Our target is ACR, from Roseobacteraceae: MGSRIAALSIVFGLWAGAGCATDDMADDLAPQGDHSQIPATAEDPSAAAAHAGDDAASETPGELTPLAPIGQEAAAVTPPDPDAPECKADTLFIRGDFGLARFNVAVAETPEERNQGLMFVEQMPMSTGMLFVYPSQRPVAFWMKNTLIPLDMIFADQHGVVVDVHENAVPGDLTSIPSAEPAQYVLEVNGGLTRLLGISEGDQLNHQAITEAAWPCRIAAE

The binder starts out as: MKFKIDEEQIKEVIEEENYIEIKFKNLSKEEYEELIRQYLEMYDNDDVEIELYVGKNKIIILQ

A model of the two together, with the target as the first chain:
Amino acid sequence: MGSRIAALSIVFGLWAGAGCATDDMADDLAPQGDHSQIPATAEDPSAAAAHAGDDAASETPGELTPLAPIGQEAAAVTPPDPDAPECKADTLFIRGDFGLARFNVAVAETPEERNQGLMFVEQMPMSTGMLFVYPSQRPVAFWMKNTLIPLDMIFADQHGVVVDVHENAVPGDLTSIPSAEPAQYVLEVNGGLTRLLGISEGDQLNHQAITEAAWPCRIAAE
Amino acid sequence: MKFKIDEEQIKEVIEEENYIEIKFKNLSKEEYEELIRQYLEMYDNDDVEIELYVGKNKIIILQ
């Protein structure tokens, strides 16, 4: 089957040019449904304030040195990697033992954007996802209200390190899906992708929205 | 843009509805790292037109 191998190489080159013909659907980064609802049994509104237990607000007393000054273990942050991908707002990378993966992402940062999420999206390109960004690491929970496609949910800590993966969340299911660990970032992709690619706990997300990333993207010189 | 892949390294090509999987016989660490470097170079130059996922002994093209 050597000719099969040769044909694949040629298709690769030609298909890269022809791939543009299917771009009509690549722009569909529709918002997702309400994913910020936390189970009422675990908290009242004031108790859900992991914000109240989070001392992030207290880190601003007195004179401000650059965030993550010497006293805050800045050396524990991974040094700049000259081989890291360039920061692009619509692109997220994941690396780990499985290898390297790239997704085109929409970013949901406000409560309104996170609540909308991927609600009413009828299909999403396999390479497309949504990155949910919270102001701090906290208990998070998601559901599939008004969500029409199966999703995988990748929960990551404040450094973009994956702490939990929920596979094949069921469309329309109102059962709460909490992260096993506190998270600050959640990536939603088409259901089944994390198993197909081998994405698991300990993998590292790379996106400019991850401000204390273990694997930061490279800011272009300009 | 084309990856430089040794065609004799290809073990199997699996075509599914939403992805193509290329399995390799046995990529060395150096060969694997070279694939990653080529992909990121294409990405930095805005030359990436295929969504590629590079695993330990496989490449997955998402459609």

Every structure and every effect on binding here comes from a prediction model, not from a laboratory test.

We begin with F3->L, in a binder loop where the phenylalanine rests against target F12. Introduce this swap and what you get is no real shift in predicted binding. The pose moves and L3 finds no steady partner, so that contact seems dispensable here. The starting sequence remains our working design.

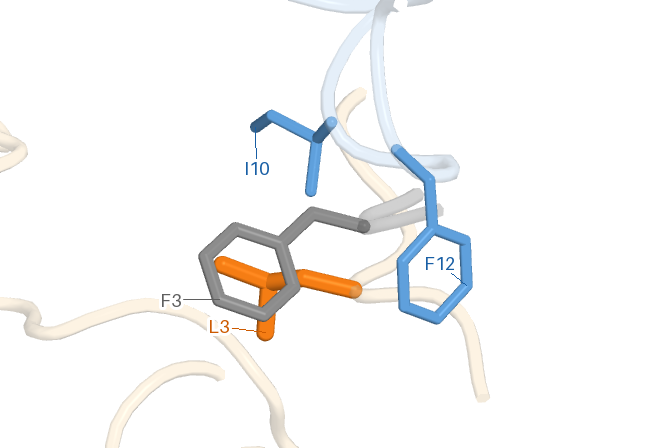
F3->L near target I10 and F12, with the old side chain gray, the new one orange and target residues blue. Each close-up shows one of several predicted models, with close polar atoms joined by dashes; a bond that most other predictions lack is treated as absent in the text.

Next is Y43->K, on the binder's helix. The tyrosine touches target P85, E86, K88, T91, F93 and R102. Owing to the swap, the modelled complex weakens. The binder can no longer be placed reliably, perhaps because lysine replaces a broad ring with a positive charge near target K88 and R102.

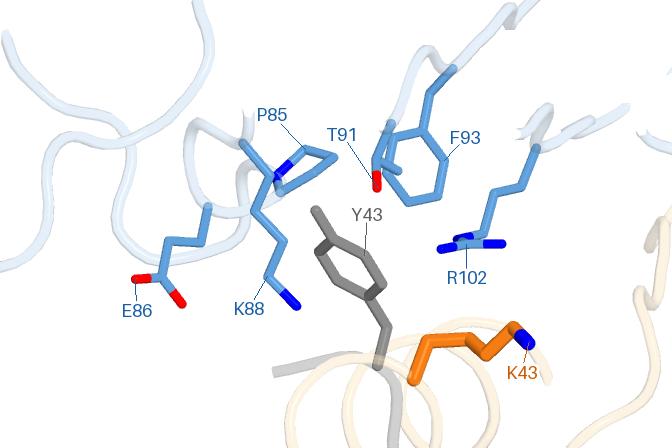
Y43->K with target P85, E86, K88, T91, F93 and R102.

In E7->H/Y53->R, the old glutamate touches target A6, and the tyrosine, on the binder's third strand, lies against target A101, R102, F103 and L197. With the working design as the baseline, the pair lowers predicted affinity. The pose is uncertain. Arginine may suit that largely nonpolar patch poorly, but we can't separate the swaps.

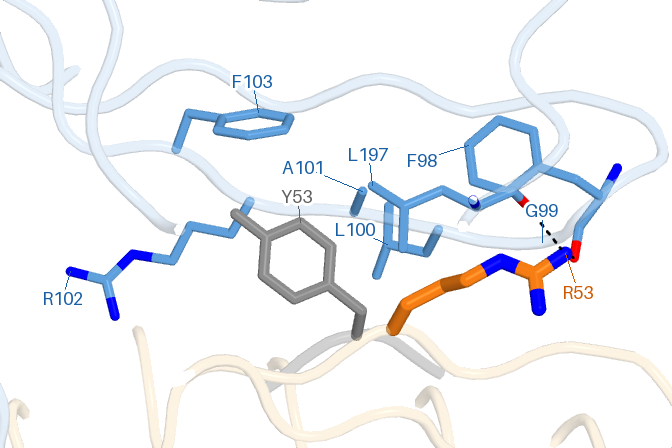
Y53->R with target A101, R102, F103 and L197.

Now take N18->V/V54->M. Binder N18 meets target M126 from a loop, and V54 hydrogen-bonds to target L100, backbone to backbone. Relative to the working design, this mutant makes the predicted interaction weaker. No dependable pose emerges, and either swap could be responsible.

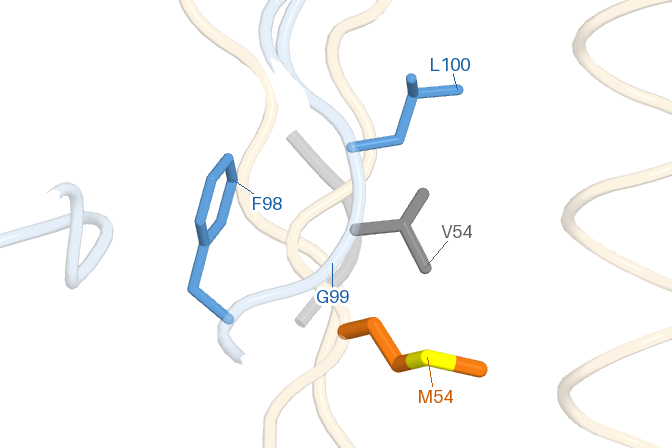
V54->M with target F98, G99 and L100.

Y53->Q removes the ring beside target F103 and L197. From what the model says, it likely has no effect on binding. Glutamine still reaches target A101 and L197 and keeps the hydrogen bond to the R102 backbone, which may be enough without the F103 contact.

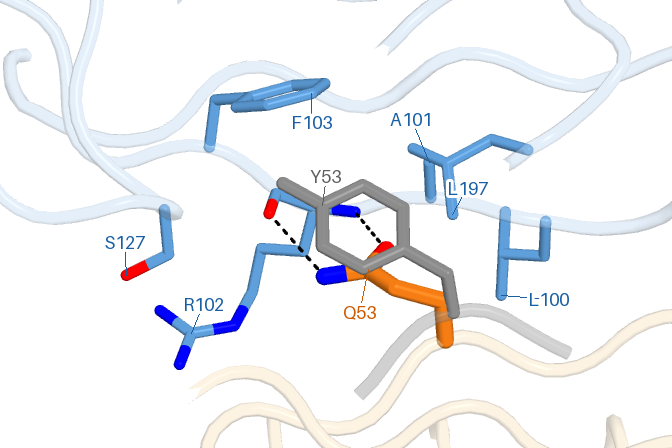
Y53->Q with target A101, R102, F103 and L197.

E12->I alters a residue on the binder's first strand that has no steady target contact. Introduce it and what you get is a decline in predicted binding. The model cannot settle on a placement, and the contacts don't explain why.

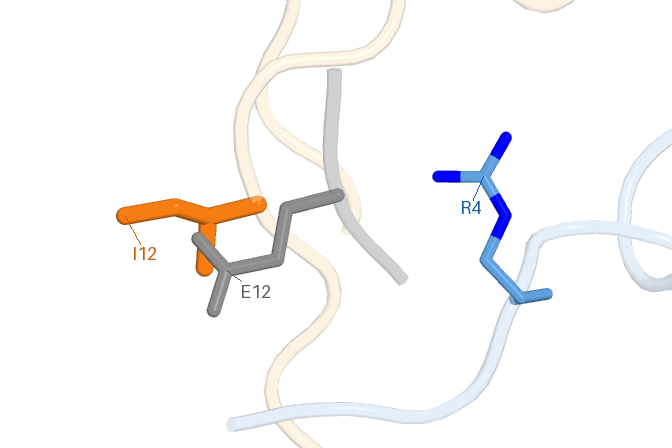
E12->I with target R4.

D44->R/Y53->R replaces the strand tyrosine again, along with a helix aspartate that forms a salt bridge with target R218. Owing to these swaps, the computed complex weakens. Its geometry is uncertain, though repulsion from R218 and a charge in the nonpolar patch are both plausible causes.

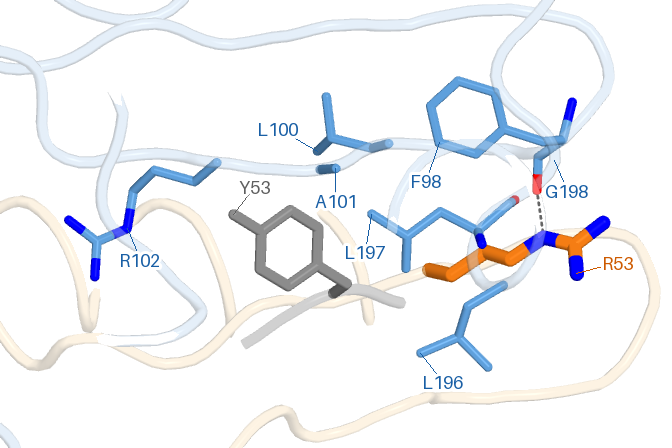
Y53->R with target A101, R102, L196 and L197.

E7->W changes the loop glutamate beside target A6. Against the working design, it keeps predicted affinity at about baseline. Tryptophan still touches A6, and binder E8 gains a salt bridge with target R4. The position seems tolerant, and the working design is unchanged.

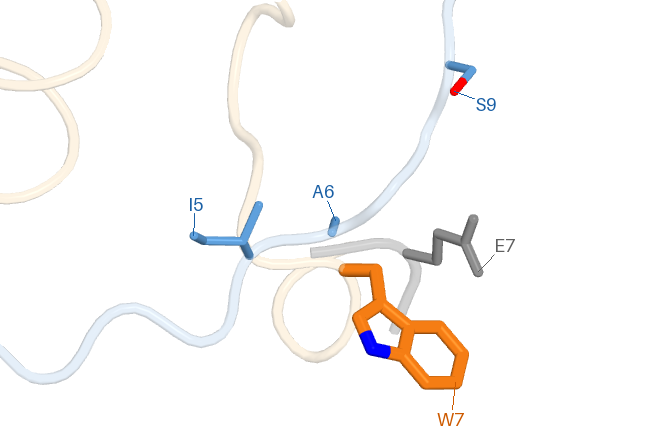
E7->W with target I5, A6 and S9.

Y53->F removes just the hydroxyl from the tyrosine that hydrogen-bonds to the target's R102 backbone. Relative to the working design, it makes the predicted interaction much stronger. That bond goes, the pose shifts, and the ring sits among target A101, F103, S127 and L197, while binder Y39 gains contacts with target L100 and A101. The patch probably prefers a wholly nonpolar side chain to the polar tip of tyrosine or glutamine. We carry F53 forward.

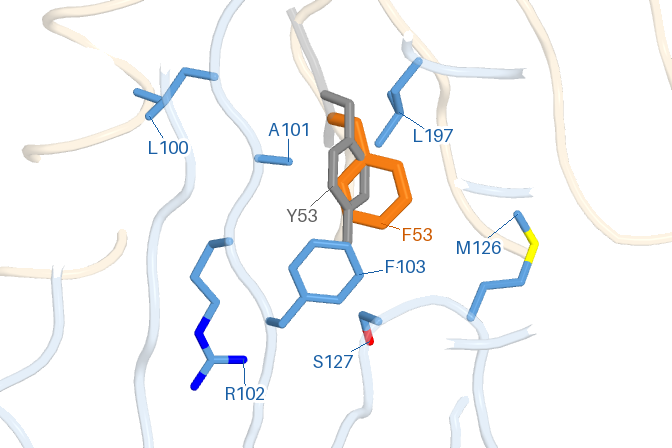
Y53->F with target A101, F103, S127 and L197.

In E16->K/V54->A, the loop glutamate has no steady partner, and the valine pairs with the backbone of target L100. From what the model says, this mutant likely diminishes binding greatly. The backbone bond survives, but the pose shifts and binder Y39 leaves target A101. Alanine may support the strand less well, though the charge reversal could also matter.

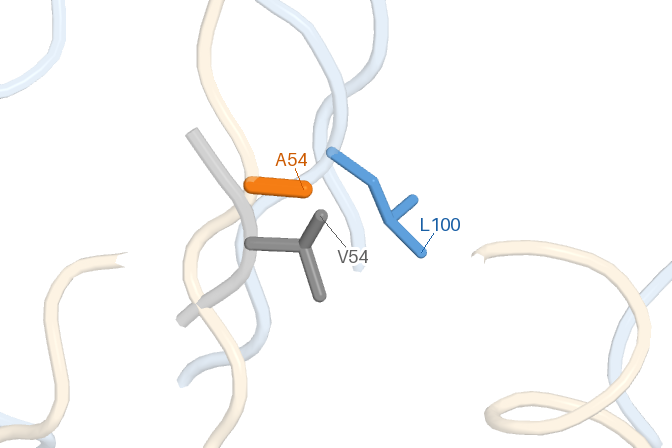
V54->A with target L100.

We return to F3->L, now with the phenylalanine only grazing target V11. Introduce it here and what you get is a decline in predicted binding. Leucine reaches target F12 in a shifted pose, which doesn't explain the loss. Notice that a swap's effect can depend on the rest of the design.

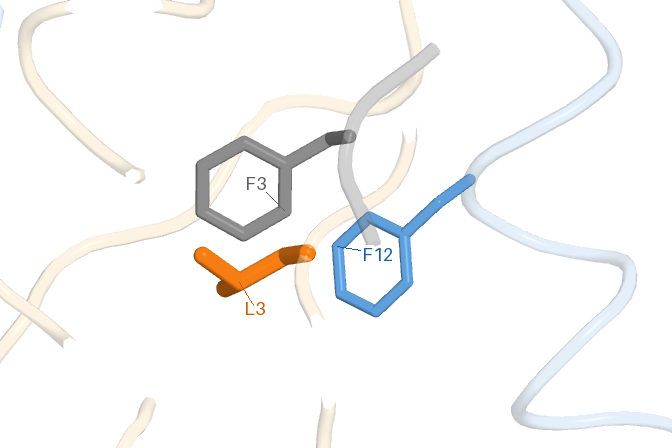
F3->L with target F12.

Consider I50->W/G55->L. The loop isoleucine just brushes target A18 and G19, and the strand glycine hardly reaches target F98 and G99. With the working design as the baseline, the pair raises predicted affinity. In the shifted pose, W50 lies against target L8 and S9, and L55 joins binder F53 on target L197. Added nonpolar contact probably helps, although neither swap can take the credit alone. Both enter the working design.

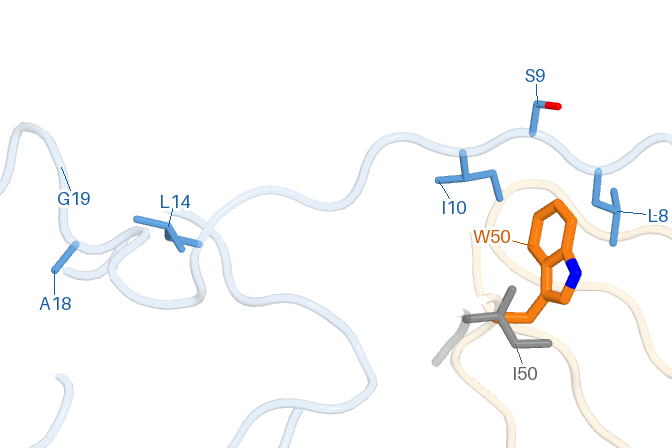
I50->W with target L8, S9, A18 and G19.

In I36->Y/K56->N, the helix isoleucine touches target L100, and the loop lysine hydrogen-bonds to the backbones of target D97 and F98. Relative to the working design, these swaps make the predicted interaction far weaker. Y36 still meets L100 and N56 keeps both bonds, but the pose moves. Binder Y39 leaves target F93, and binder D46 loses its salt bridge with target K88, so the cost may lie in those neighboring contacts.

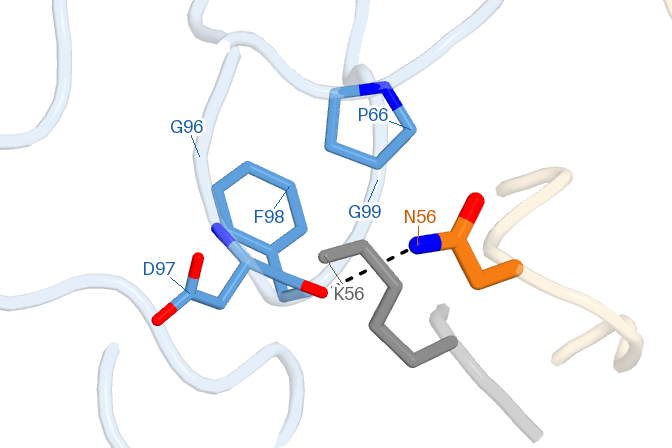
K56->N with target D97, F98 and G99.

Y43->A trims away the ring that now rests on target F93 and R102. From what the model says, it likely diminishes binding sharply. Alanine keeps only the backbone hydrogen bond to target K88, and binder Y39 loses target F93 and A101. The ring apparently both supplies contact and helps seat the helix.

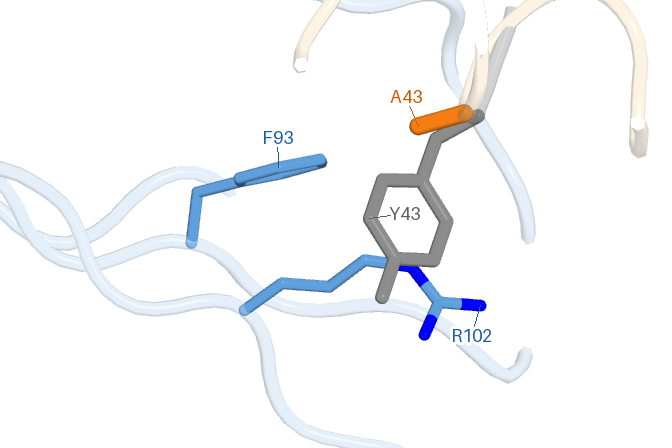
Y43->A with target F93 and R102, the old binder overlaid on the new pose.

Next comes Y32->N/D44->P, both on the binder's helix. The tyrosine skims target G99 and L100, while the aspartate bonds to target E86, K88 and R218. Owing to the pair, the modelled complex weakens greatly. There is no reliable pose to inspect. Proline cannot form the salt bridge and may distort the helix, but losing Y32 could also contribute.

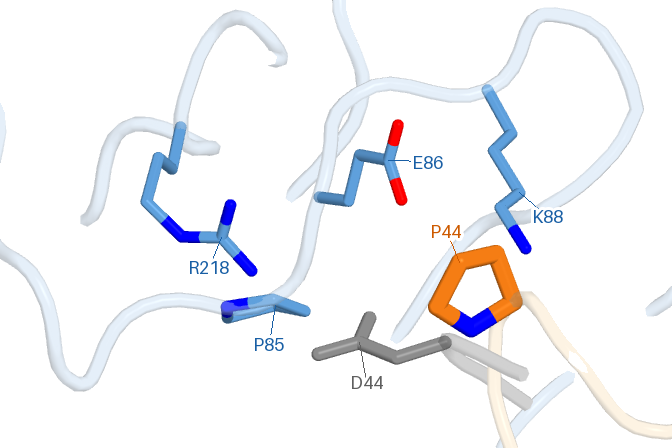
D44->P with target P85, E86, K88 and R218, the mutant overlaid on the earlier pose.

Y43->D/Q63->F replaces the ring on target F93 and R102, plus a terminal glutamine with no steady contact. With the working design as the baseline, it lowers predicted affinity a great deal. D43 scarcely reaches R102, F63 finds no partner, and binder Y39 leaves F93. That fits a need for the ring at 43, although two things changed.

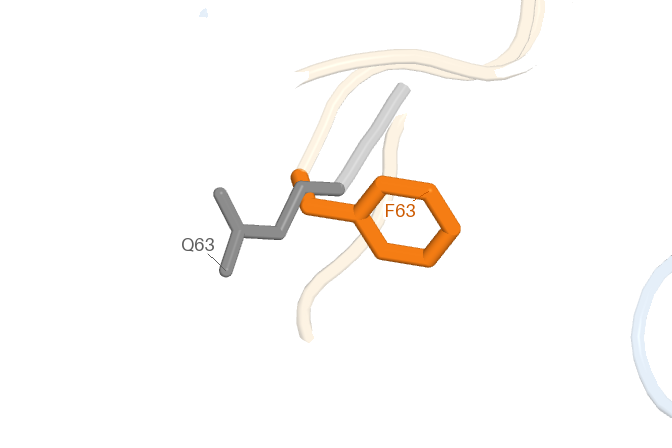
Q63->F, the old binder overlaid on the new pose, with no target residue close enough to draw.

Y43->K/W50->Y changes that same helix ring and the tryptophan on target L8 and S9. Relative to the working design, it makes the predicted interaction much weaker. K43 touches target R102 but not F93, Y50 moves to target I10 and V11, and binder Y39 loses target F93 and A101. The resemblance to Y43->A points toward position 43, without clearing the other swap.

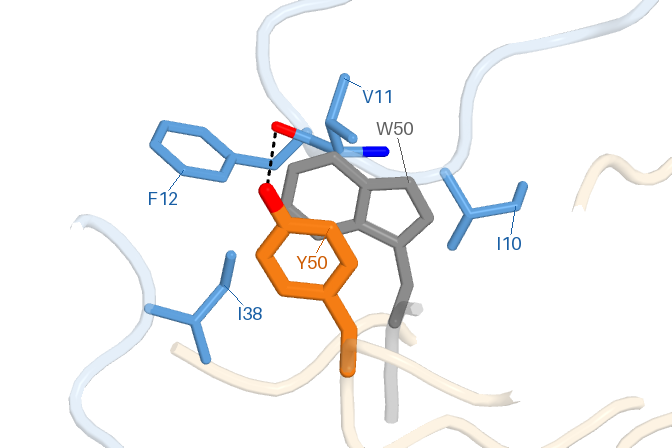
W50->Y with target I10, V11, F12 and I38, the old binder overlaid on the new pose.

In E15->Q/V54->T, the strand glutamate has no steady contact, and the valine makes its backbone bond to target L100. From what the model says, this mutant likely diminishes binding substantially. Threonine adds a hydrogen bond to the L100 backbone, yet the pose shifts and binder Y39 loses target L100 and A101. The extra bond apparently cannot offset the lost packing, whichever swap causes it.

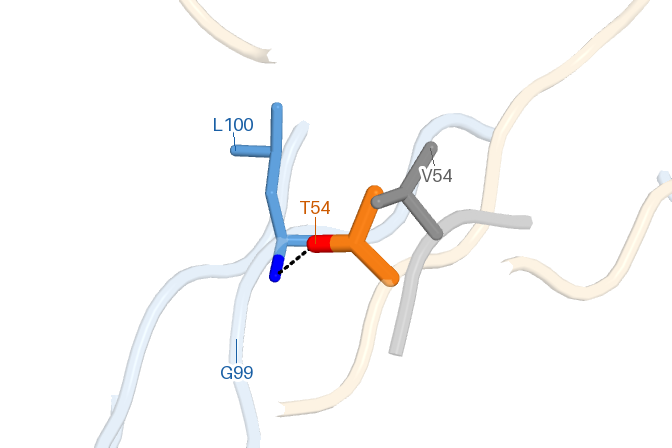
V54->T with target G99 and L100.

The best design overall carries I50->W/Y53->F/G55->L. It is predicted to bind far better than the start, with a confidently modelled interface.

Its sequence is: MKFKIDEEQIKEVIEEENYIEIKFKNLSKEEYEELIRQYLEMYDNDDVEWELFVLKNKIIILQ

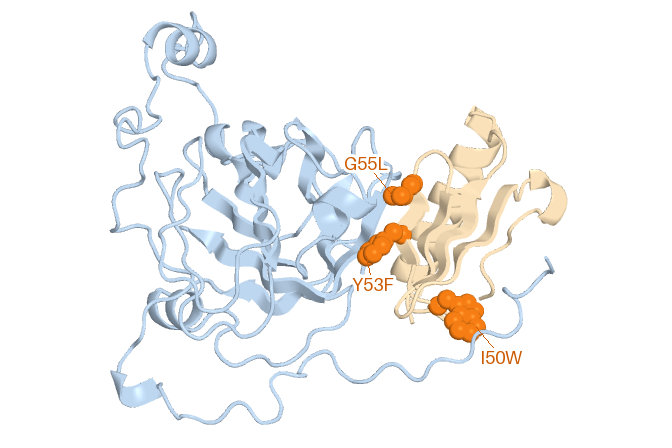
The final complex, with the target pale blue, the binder pale orange and side chains that differ from the start as orange spheres.

So what does this target want? The predictions favor a nonpolar ring at binder position 53, against target A101, F103 and L197. They also favor large hydrophobic side chains at 50 and 55, introduced only as a pair, reaching target L8, S9 and L197. On the binder's helix, they favor keeping tyrosine at 43, which shares target F93 and R102 with binder Y39. Around that core, binder V54 and K56 pair with the backbones of target L100 and F98, and binder D44 and D46 offer negative charges to target R218 and K88.

The predictions argue against a small or charged residue at 43. On evidence from paired swaps only, they also discourage arginine at 53 and replacing D44 or V54. And watch the whole interface, because several mutants keep or add local hydrogen bonds yet fall far behind in predicted binding, with Y39 losing part of its seat on the target.